# Refining a minibinder against DNA N-6-adenine-methyltransferase

The target is DNA N-6-adenine-methyltransferase, an enzyme that methylates adenine in DNA. The site of interest consists mostly of loops, bordered by a stretch of helix, and mixes aromatic and proline rings with charged side chains.

Target sequence, possibly a single domain of the enzyme: MASKLKPKDNKFHKGNGNDGKHYWLTPDNLMKELNDEFKFDFDPCPYPKPEDFDGLTNEWGKSNYVNPPFGSIIHEGKKKGATAWVRKAIKENEKGKDVVFVFPIDKWILMMIKAGAEIRNLGDVKWLATEDKSEGKGTGRHIACFILKGKK

Starting minibinder, 73 residues long: MSEELERITAEALRRLLAEIPESEPPGYRFYLRALAEALDEGGSVRSFLRKYNGPPSVRERMERDLRELLKRQ

The predicted pose of the binder on its target:
């Protein structure tokens, strides 16, 4: 028998936005390292999220840092998960844009491999809560960093 | 974070938005619009920039553009 579960939600991580899920902030040292290398000009999954912002639909920048929500969102009436963001990243890369995509390893990795991404293992990243930048517990899985260079 | 940036108004930001070339992808404009909306609602430039957690290159551009805007006010 499980002991009593913790209260209905994890209040220490309430900063996940009004769409109900899963925005996490990149630790400063990781962001600095990647930004120094890639000089990002766009983040399609921003926090705070601007009104009417839609990273799955909008055109991205030339050098993009993509840290998608770690769960599903509702987009145009449909549930969209990690593969929607992966498909968008590949489409933007096909337009000649650089994309650096970070996410816990899951089945979508094969889509990035097929698209020709360079792969780095970031380890178990300790993401920061949006409300107060406190460290979360990590995912228990290593985080993949996929790099799509905009040569095609 | 400089206290002088608090003199930036939402109106001035909207003029800056109109100056950004259409050839530039729209992403940066979204951040400036978000700042303007925050100011309309009584927020502050410093609070917005402190809460911004995207790539440093974008934050640095915002700070540069806001400082240039102040010089023209």
């Amino acid at each position: 028998m499980a002991s009593k579960l913790k209260p209905k939600d994890n209040k220490f991580h309430k900063g996940n936005g009004n769409d109900g899920k899963h925005y996490w902030l990149t630790p400063d040292n990781l962001m600095k390292e990647l930004n120094d290398e890639f000089k990002f000009d766009f983040d399609p999954c921003p926090y705070p999220k601007p009104e009417d912002f839609d990273g799955l639909t909008n055109e991205w920048g030339k050098s993009n840092y993509v840290n998608p929500p770690f769960g599903s969102i509702i987009h145009e009436g449909k549930k969209k998960g990690a593969t929607a963001w992966v498909r968008k990243a590949i489409k933007e890369n096909e337009k000649g844009k650089d994309v650096v995509f970070v996410f816990p390893i899951d089945k979508w990795i094969l889509m990035m491999i097929k698209a020709g991404a360079e792969i780095r293992n970031l380890g178990d990243v300790k993401w920061l809560a949006t409300e107060d930048k406190s460290e979360g517990k990590g995912t228990g899985r290593h985080i993949a960093c996929f790099i799509l260079k905009g040569k095609k | 974070m400089s206290e002088e940036l608090e003199r930036i108004t939402a109106e001035a930001l909207r003029r800056l938005l109109a100056e950004i070339p259409e050839s530039e992808p729209p992403g940066y404009r979204f951040y400036l619009r978000a700042l303007a909306e925050a100011l309309d609602e009584g927020g502050s430039v410093r609070s917005f920039l402190r809460k911004y957690n995207g790539p440093p290159s974008v934050r640095e551009r915002m700070e540069r553009d806001l400082r240039e805007l102040l010089k023209r006010q």

All structures here are computed, and each change in binding is a model's judgment of the interface rather than a measurement. Every step mutates the incumbent, meaning the best design so far, and is compared with it.

## Step 1: Phe30Trp/Tyr31Phe

Phe30Trp/Tyr31Phe, in the binder's third helix, is predicted to be harmless but no real gain, so the incumbent stays. Tryptophan keeps the old ring's contacts with target Phe53 and Asn58 and trades Pro50 for Asp52. Lacking a hydroxyl, binder Phe31 gives up a hydrogen bond to the target's Asp43 backbone but reaches Phe42. These exchanges may cancel out.

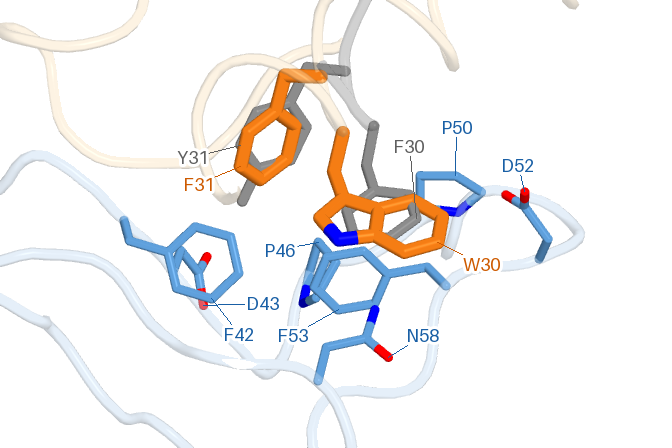
Phe30Trp/Tyr31Phe near target Phe42, Asp43, Phe53 and Asn58, with old side chains gray, new ones orange and target residues blue. Here and below, any dashes link polar atoms that lie close in one sampled model; the text follows the consensus of the predictions, so the two can differ.

## Step 2: Phe30Arg/Tyr31Phe/Pro55Ile

The calculation disfavors Phe30Arg/Tyr31Phe/Pro55Ile. In the incumbent, Phe30 lies against target Pro50, Phe53 and Asn58, while the loop residue Pro55 rests on target Met31, Phe40 and Asp43. The variant cannot be placed reliably, so we can only infer that losing the aromatic ring or the rigid proline spoils the fit.

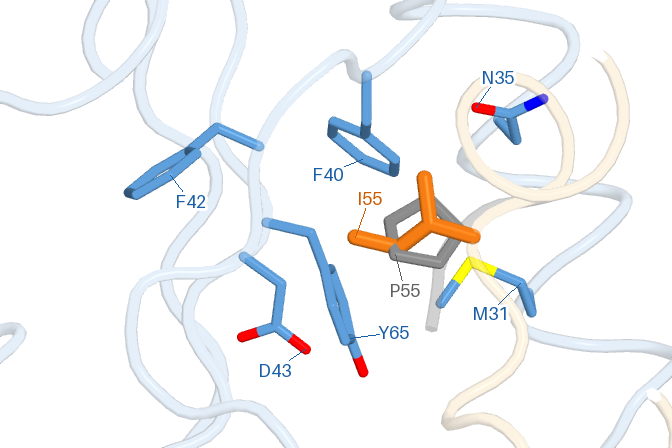
Pro55Ile beside target Met31, Phe40 and Asp43.

## Step 3: Pro25Phe/Asn53Val/Ser57Glu

For Pro25Phe/Asn53Val/Ser57Glu, the predicted effect is negative. Binder Pro25 normally touches target Gly61, and binder Asn53 and Ser57 hydrogen-bond to target Lys133 and Asn35, respectively. The new contacts are uncertain, but valine's side chain cannot hydrogen-bond, and glutamate brings negative charge toward an already acidic region.

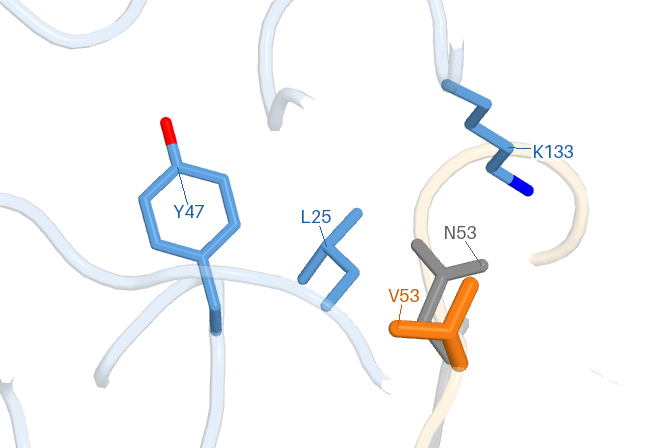
Asn53Val with target Leu25, Tyr47 and Lys133.

## Step 4: Tyr31His/Pro55Trp/Pro56Asn

Tyr31His/Pro55Trp/Pro56Asn is predicted to be very harmful. It removes the tyrosine that bonds to target Asp43 and both prolines lying against target Met31. No dependable complex emerges. Since binder Pro55 and Pro56 lead into the fifth helix, they may set the local backbone shape as well as supply nonpolar surface.

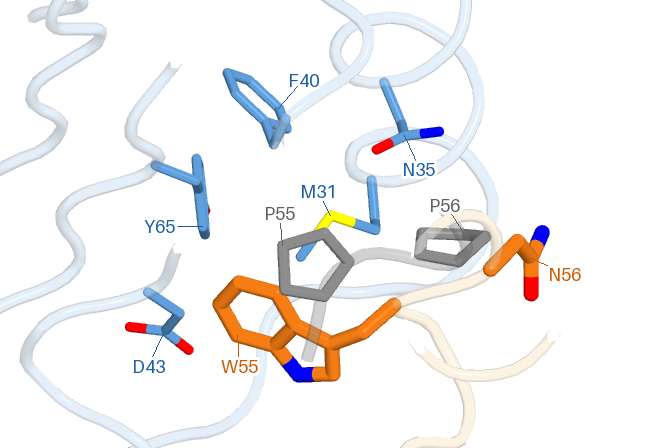
Pro55Trp/Pro56Asn overlaid on the earlier pose, near target Met31, Asn35 and Phe40.

## Step 5: Pro56Leu/Val58Arg

Pro56Leu/Val58Arg, in the fifth helix, is strongly disfavored. The incumbent's Pro56 meets target Met31 and Asn35, and its Val58 meets target Asp41. Arginine might seem a natural partner for that aspartate, yet the variant finds no convincing position. Its bulk, the lost proline or both could be responsible.

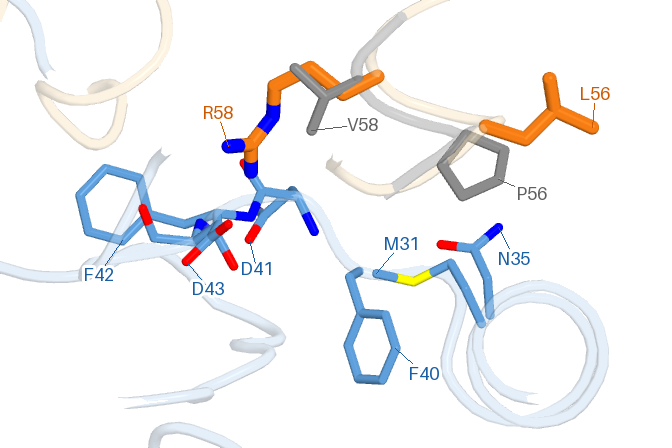
Pro56Leu/Val58Arg superimposed on the earlier pose, with target Met31, Asn35 and Asp41.

## Step 6: Pro55Leu/Pro56Thr

The predicted effect of Pro55Leu/Pro56Thr is negative. Only the prolines facing target Met31 change, and that is enough to leave the binder's placement uncertain. Leucine is nonpolar too, which suggests that the pair contributes shape or stiffness beyond simple hydrophobicity.

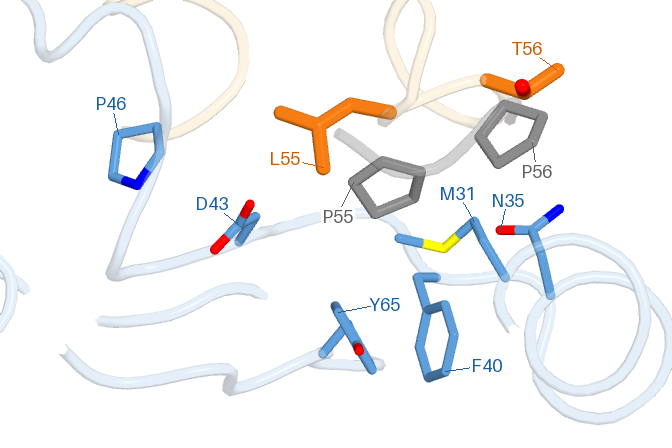
Pro55Leu/Pro56Thr laid over the earlier pose, beside target Met31, Asn35 and Phe40.

## Step 7: Phe30Tyr/Tyr31Phe

Phe30Tyr/Tyr31Phe is predicted to be helpful and becomes the incumbent. Binder Tyr30 keeps a ring against target Phe53 and adds a hydrogen bond to target Asn58. Binder Phe31 has no lasting contact, and the bond from binder Asn53 to target Lys133 lapses. Step 1 also carries Phe31, so tyrosine outperforms tryptophan at position 30, plausibly through its hydroxyl.

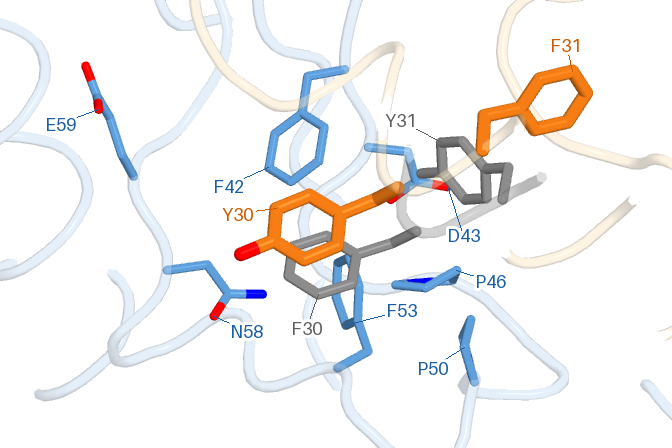
Phe30Tyr/Tyr31Phe among target Phe42, Pro50, Phe53 and Asn58.

## Step 8: Glu6Asp/Phe31Ala/Val58Asn

The calculation favors Glu6Asp/Phe31Ala/Val58Asn, and all three mutations carry forward. Where valine simply leans on target Asp41, binder Asn58 hydrogen-bonds to its backbone, a role that suits an amide. Binder positions 6 and 31 have no stable target contact before or after, but binder Pro26 shifts from target Glu59 to Phe42 and Trp60. The new bond or the resettled loop could explain the gain.

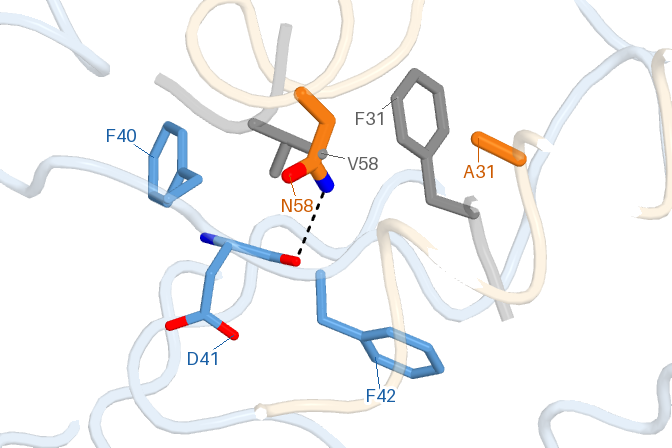
Val58Asn and Phe31Ala with target Phe40, Asp41 and Phe42.

## Step 9: Leu17Ile/Ser57Ala/Leu66Ile

Leu17Ile/Ser57Ala/Leu66Ile has a positive predicted effect and takes over as incumbent. None of the new helical residues steadily touches the target, and alanine removes the bond that Ser57 by now makes to the target's Phe40 backbone. Elsewhere, binder Arg33 trades a salt bridge with target Asp52 for a bond to the Glu51 backbone, and binder Glu37 no longer sits near the like-charged Asp52. Reduced repulsion may help, but the mutated residues' own contacts do not explain the result.

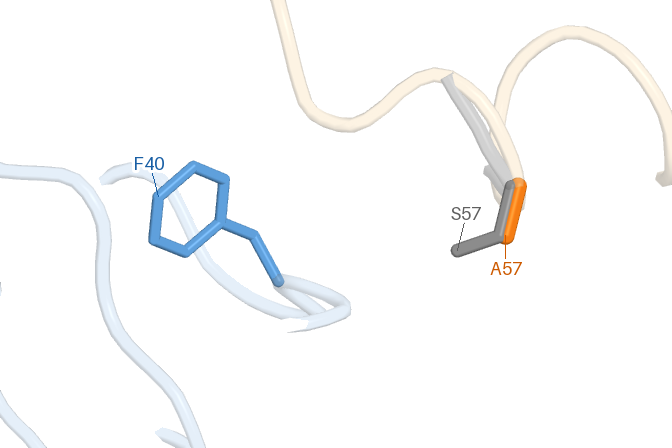
Ser57Ala next to target Phe40.

## Step 10: Asn53Arg/Pro55Phe

Asn53Arg/Pro55Phe is heavily disfavored by the calculation. Arginine loses asparagine's hydrogen bond to the target's Thr26 backbone and reaches Tyr47 and Thr130 instead. Phenylalanine spreads onto target Met31, Asp43 and Tyr65, and the binder shifts. The larger side chains find new partners, apparently at the expense of the overall fit.

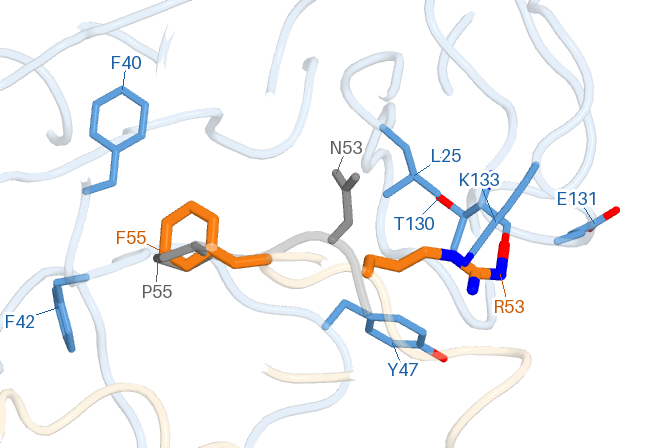
Asn53Arg/Pro55Phe near target Leu25, Phe40, Tyr47 and Thr130.

## Step 11: Gly27Asn/Asn53Trp/Gly54Phe

For Gly27Asn/Asn53Trp/Gly54Phe, the predicted effect is sharply negative. Both loop glycines only graze the target, Gly27 at Asp41 and Phe42, and Gly54 at Met31 and Asp43. The variant has no trustworthy placement. Light contact need not mean spare room, and replacing binder Asn53 probably also costs its bond to target Thr26.

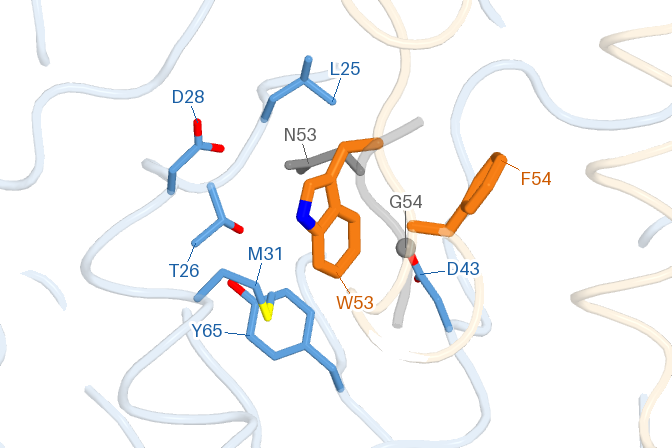
Asn53Trp/Gly54Phe beside target Leu25, Thr26, Met31 and Asp43.

## Step 12: Pro25Trp/Asn53His

Pro25Trp/Asn53His is predicted to be highly harmful. Binder Pro25 rests against target Lys62, whereas tryptophan merely brushes Asp41. Histidine stays beside target Leu25 and Thr26 and reaches Lys133, but loses the hydrogen bond to the Thr26 backbone. Being polar may not suffice without asparagine's geometry.

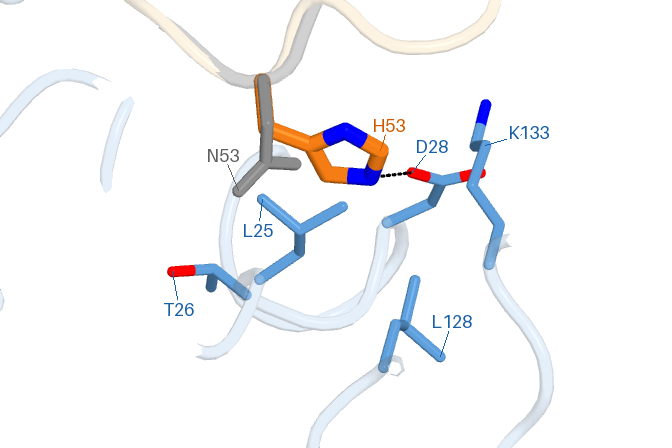
Asn53His with target Leu25, Thr26 and Lys133.

## Step 13: Gly27Val/Tyr30Ala/Glu37His

The calculation strongly disfavors Gly27Val/Tyr30Ala/Glu37His. Alanine removes the ring that meets target Phe42, Pro50 and Phe53, along with the bond to target Asn58. Histidine could ease repulsion from target Glu51, but binder Glu37 also bonds to that residue's backbone, and valine may crowd the loop at position 27. Without a reliable structure, the cause remains open.

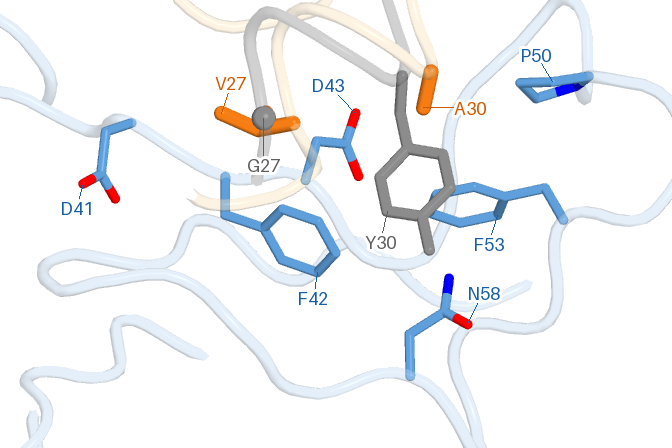
Tyr30Ala and Gly27Val near target Asp41, Phe42, Phe53 and Asn58.

## Step 14: Glu24Asp/Pro26Ser

Glu24Asp/Pro26Ser is predicted to be helpful, giving a new incumbent. Binder position 24 remains without a steady partner. Serine lies against target Asp41, leaving proline's contacts with Phe42, Trp60 and Gly61, and neighboring binder Gly27 gains a backbone-to-backbone hydrogen bond with Asp41. Removing the proline ring may let the loop adopt the shape this bond needs.

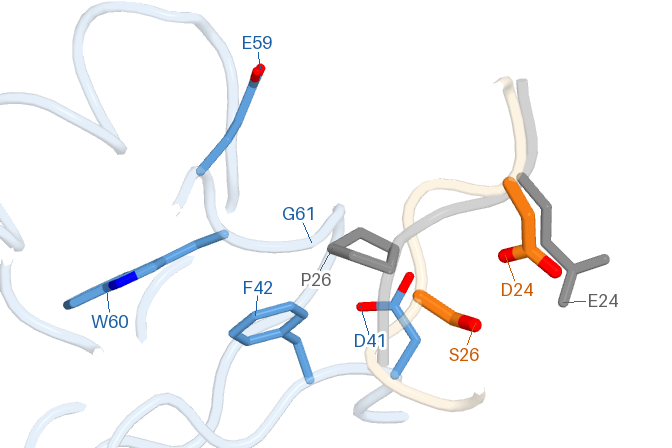
Glu24Asp/Pro26Ser with target Asp41, Phe42, Trp60 and Gly61.

## Step 15: Leu16Arg/Asn53Arg/Pro56Ser

Leu16Arg/Asn53Arg/Pro56Ser has a large negative predicted effect. It replaces the asparagine bonded to target Thr26 and the proline against target Met31 and Asn35, and the resulting complex is uncertain. Binder Leu16, in the second helix, has no regular target contact, so any harm from a charge there might act through the binder's fold.

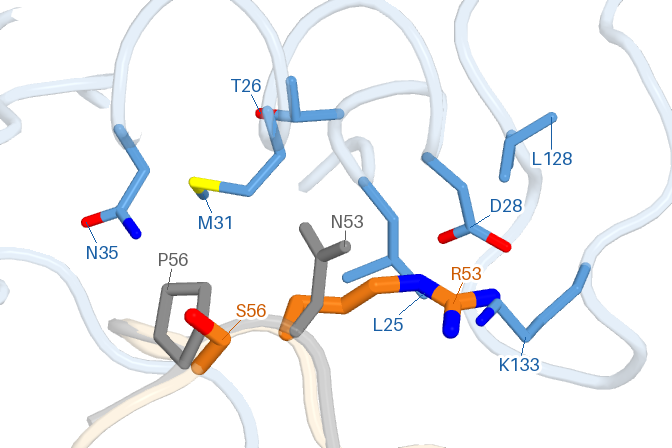
Asn53Arg/Pro56Ser overlaid on the earlier pose, near target Thr26, Met31 and Asn35.

## Step 16: Ala34Ser/Glu37Asp/Asn53Tyr

Ala34Ser/Glu37Asp/Asn53Tyr is predicted to be severely harmful. With no clear placement for the variant, the old contacts are our only guide. Serine adds polarity against target Pro50, aspartate may be too short to reach the target's Glu51 backbone, and tyrosine is unlikely to reproduce asparagine's bond to target Thr26.

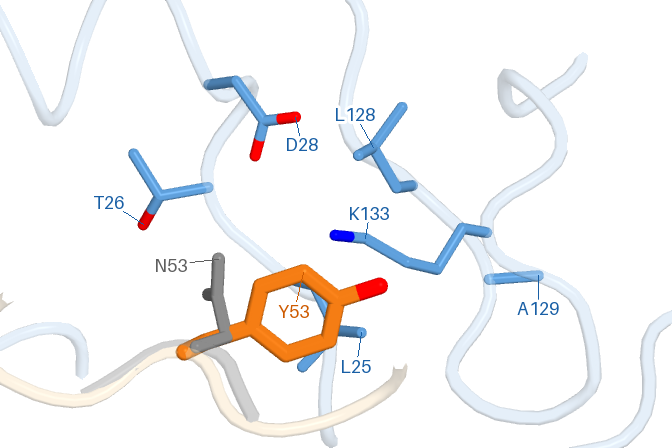
Asn53Tyr superimposed on the earlier pose, beside target Leu25, Thr26 and Lys133.

## Step 17: Pro25Thr/Gly27Phe/Pro55Phe

Pro25Thr/Gly27Phe/Pro55Phe is strongly disfavored. Binder Phe27 keeps the backbone bond to target Asp41 and adds contacts with Phe42, Asp43, Pro46 and Phe53, while binder Phe55 reaches target Met31 and Tyr65. However, Thr25 only skims the target, and binder Lys51, Asn53 and Pro56 lose contacts with target Glu131, Thr26 and Met31, respectively. The added rings may wedge other parts of the interface apart.

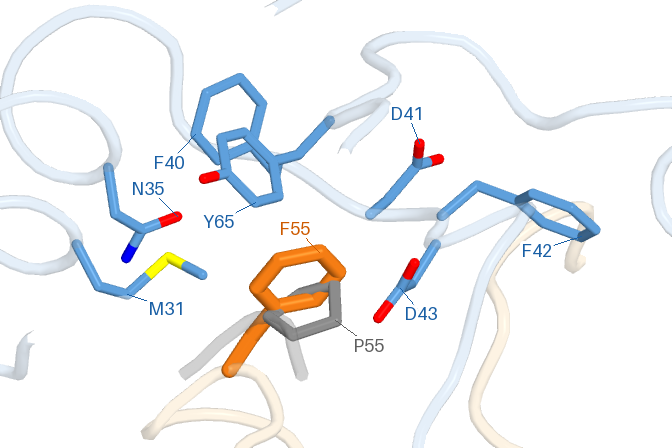
Pro55Phe among target Met31, Phe40, Phe42 and Tyr65.

## Step 18: Ser26His/Gly27Ala/Arg50Gly

The predicted effect of Ser26His/Gly27Ala/Arg50Gly is strongly negative. Histidine loses serine's contact with target Asp41, and alanine meets target Phe42 but forfeits the backbone bond to Asp41. Binder position 50 hardly reaches target Lys133 either way, although glycine could destabilize the fourth helix. The loop's lost hold on Asp41 is a plausible cause.

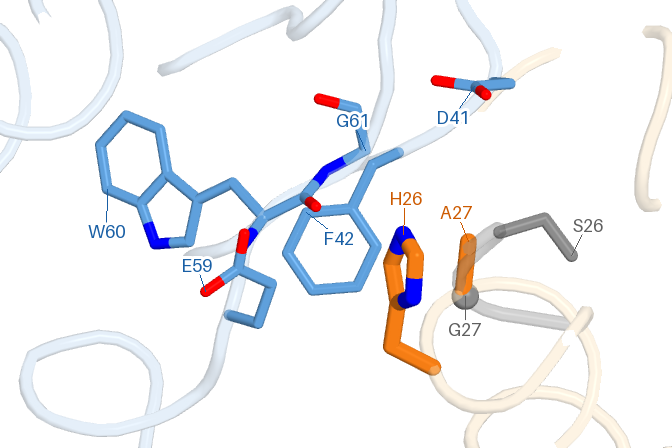
Ser26His/Gly27Ala near target Asp41, Phe42 and Trp60, with the old binder laid onto the new pose.

## What this target wants from a binder

The best design is the incumbent from step 14, whose modelled interface is confident and far better than the starting one. It carries Glu6Asp/Leu17Ile/Glu24Asp/Pro26Ser/Phe30Tyr/Tyr31Ala/Ser57Ala/Val58Asn/Leu66Ile.

Final sequence: MSEELDRITAEALRRLIAEIPESDPSGYRYALRALAEALDEGGSVRSFLRKYNGPPANRERMERDIRELLKRQ

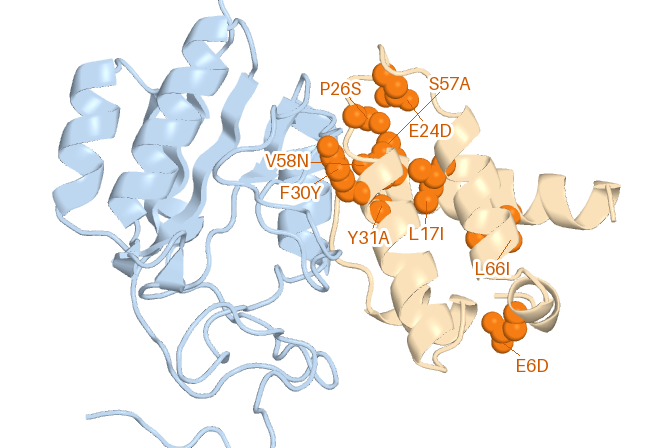
The final complex, with the target pale blue, the binder pale orange and side chains that differ from the start as orange spheres.

The predictions favor a binder that hydrogen-bonds to the backbone of the target's loops. Binder Gly27 and Asn58 engage target Asp41, while binder Asn53, Glu37 and Lys51 engage target Thr26, Glu51 and Glu131, respectively. This points to glycine at 27, a small neighbor such as serine at 26, and short amides at 53 and 58.

For packing, they favor tyrosine at binder position 30, against target Phe42 and Phe53, and compact residues elsewhere. Binder Ala34 sits on target Pro50, binder Pro25 on target Lys62, and the binder's Pro55 and Pro56 cover target Met31, Asn35 and the stretch from Phe40 to Asp43. Binder positions 31 and 57 can both be alanine.

The predictions argue against removing the ring at 30 or replacing binder Pro25, Gly27, Asn53, Pro55 or Pro56, particularly with bulky residues. Every such variant is disfavored, although each carries several mutations, so individual blame is uncertain. In these models, compact side chains that preserve the backbone hydrogen bonds generally do better than large ones that add contacts.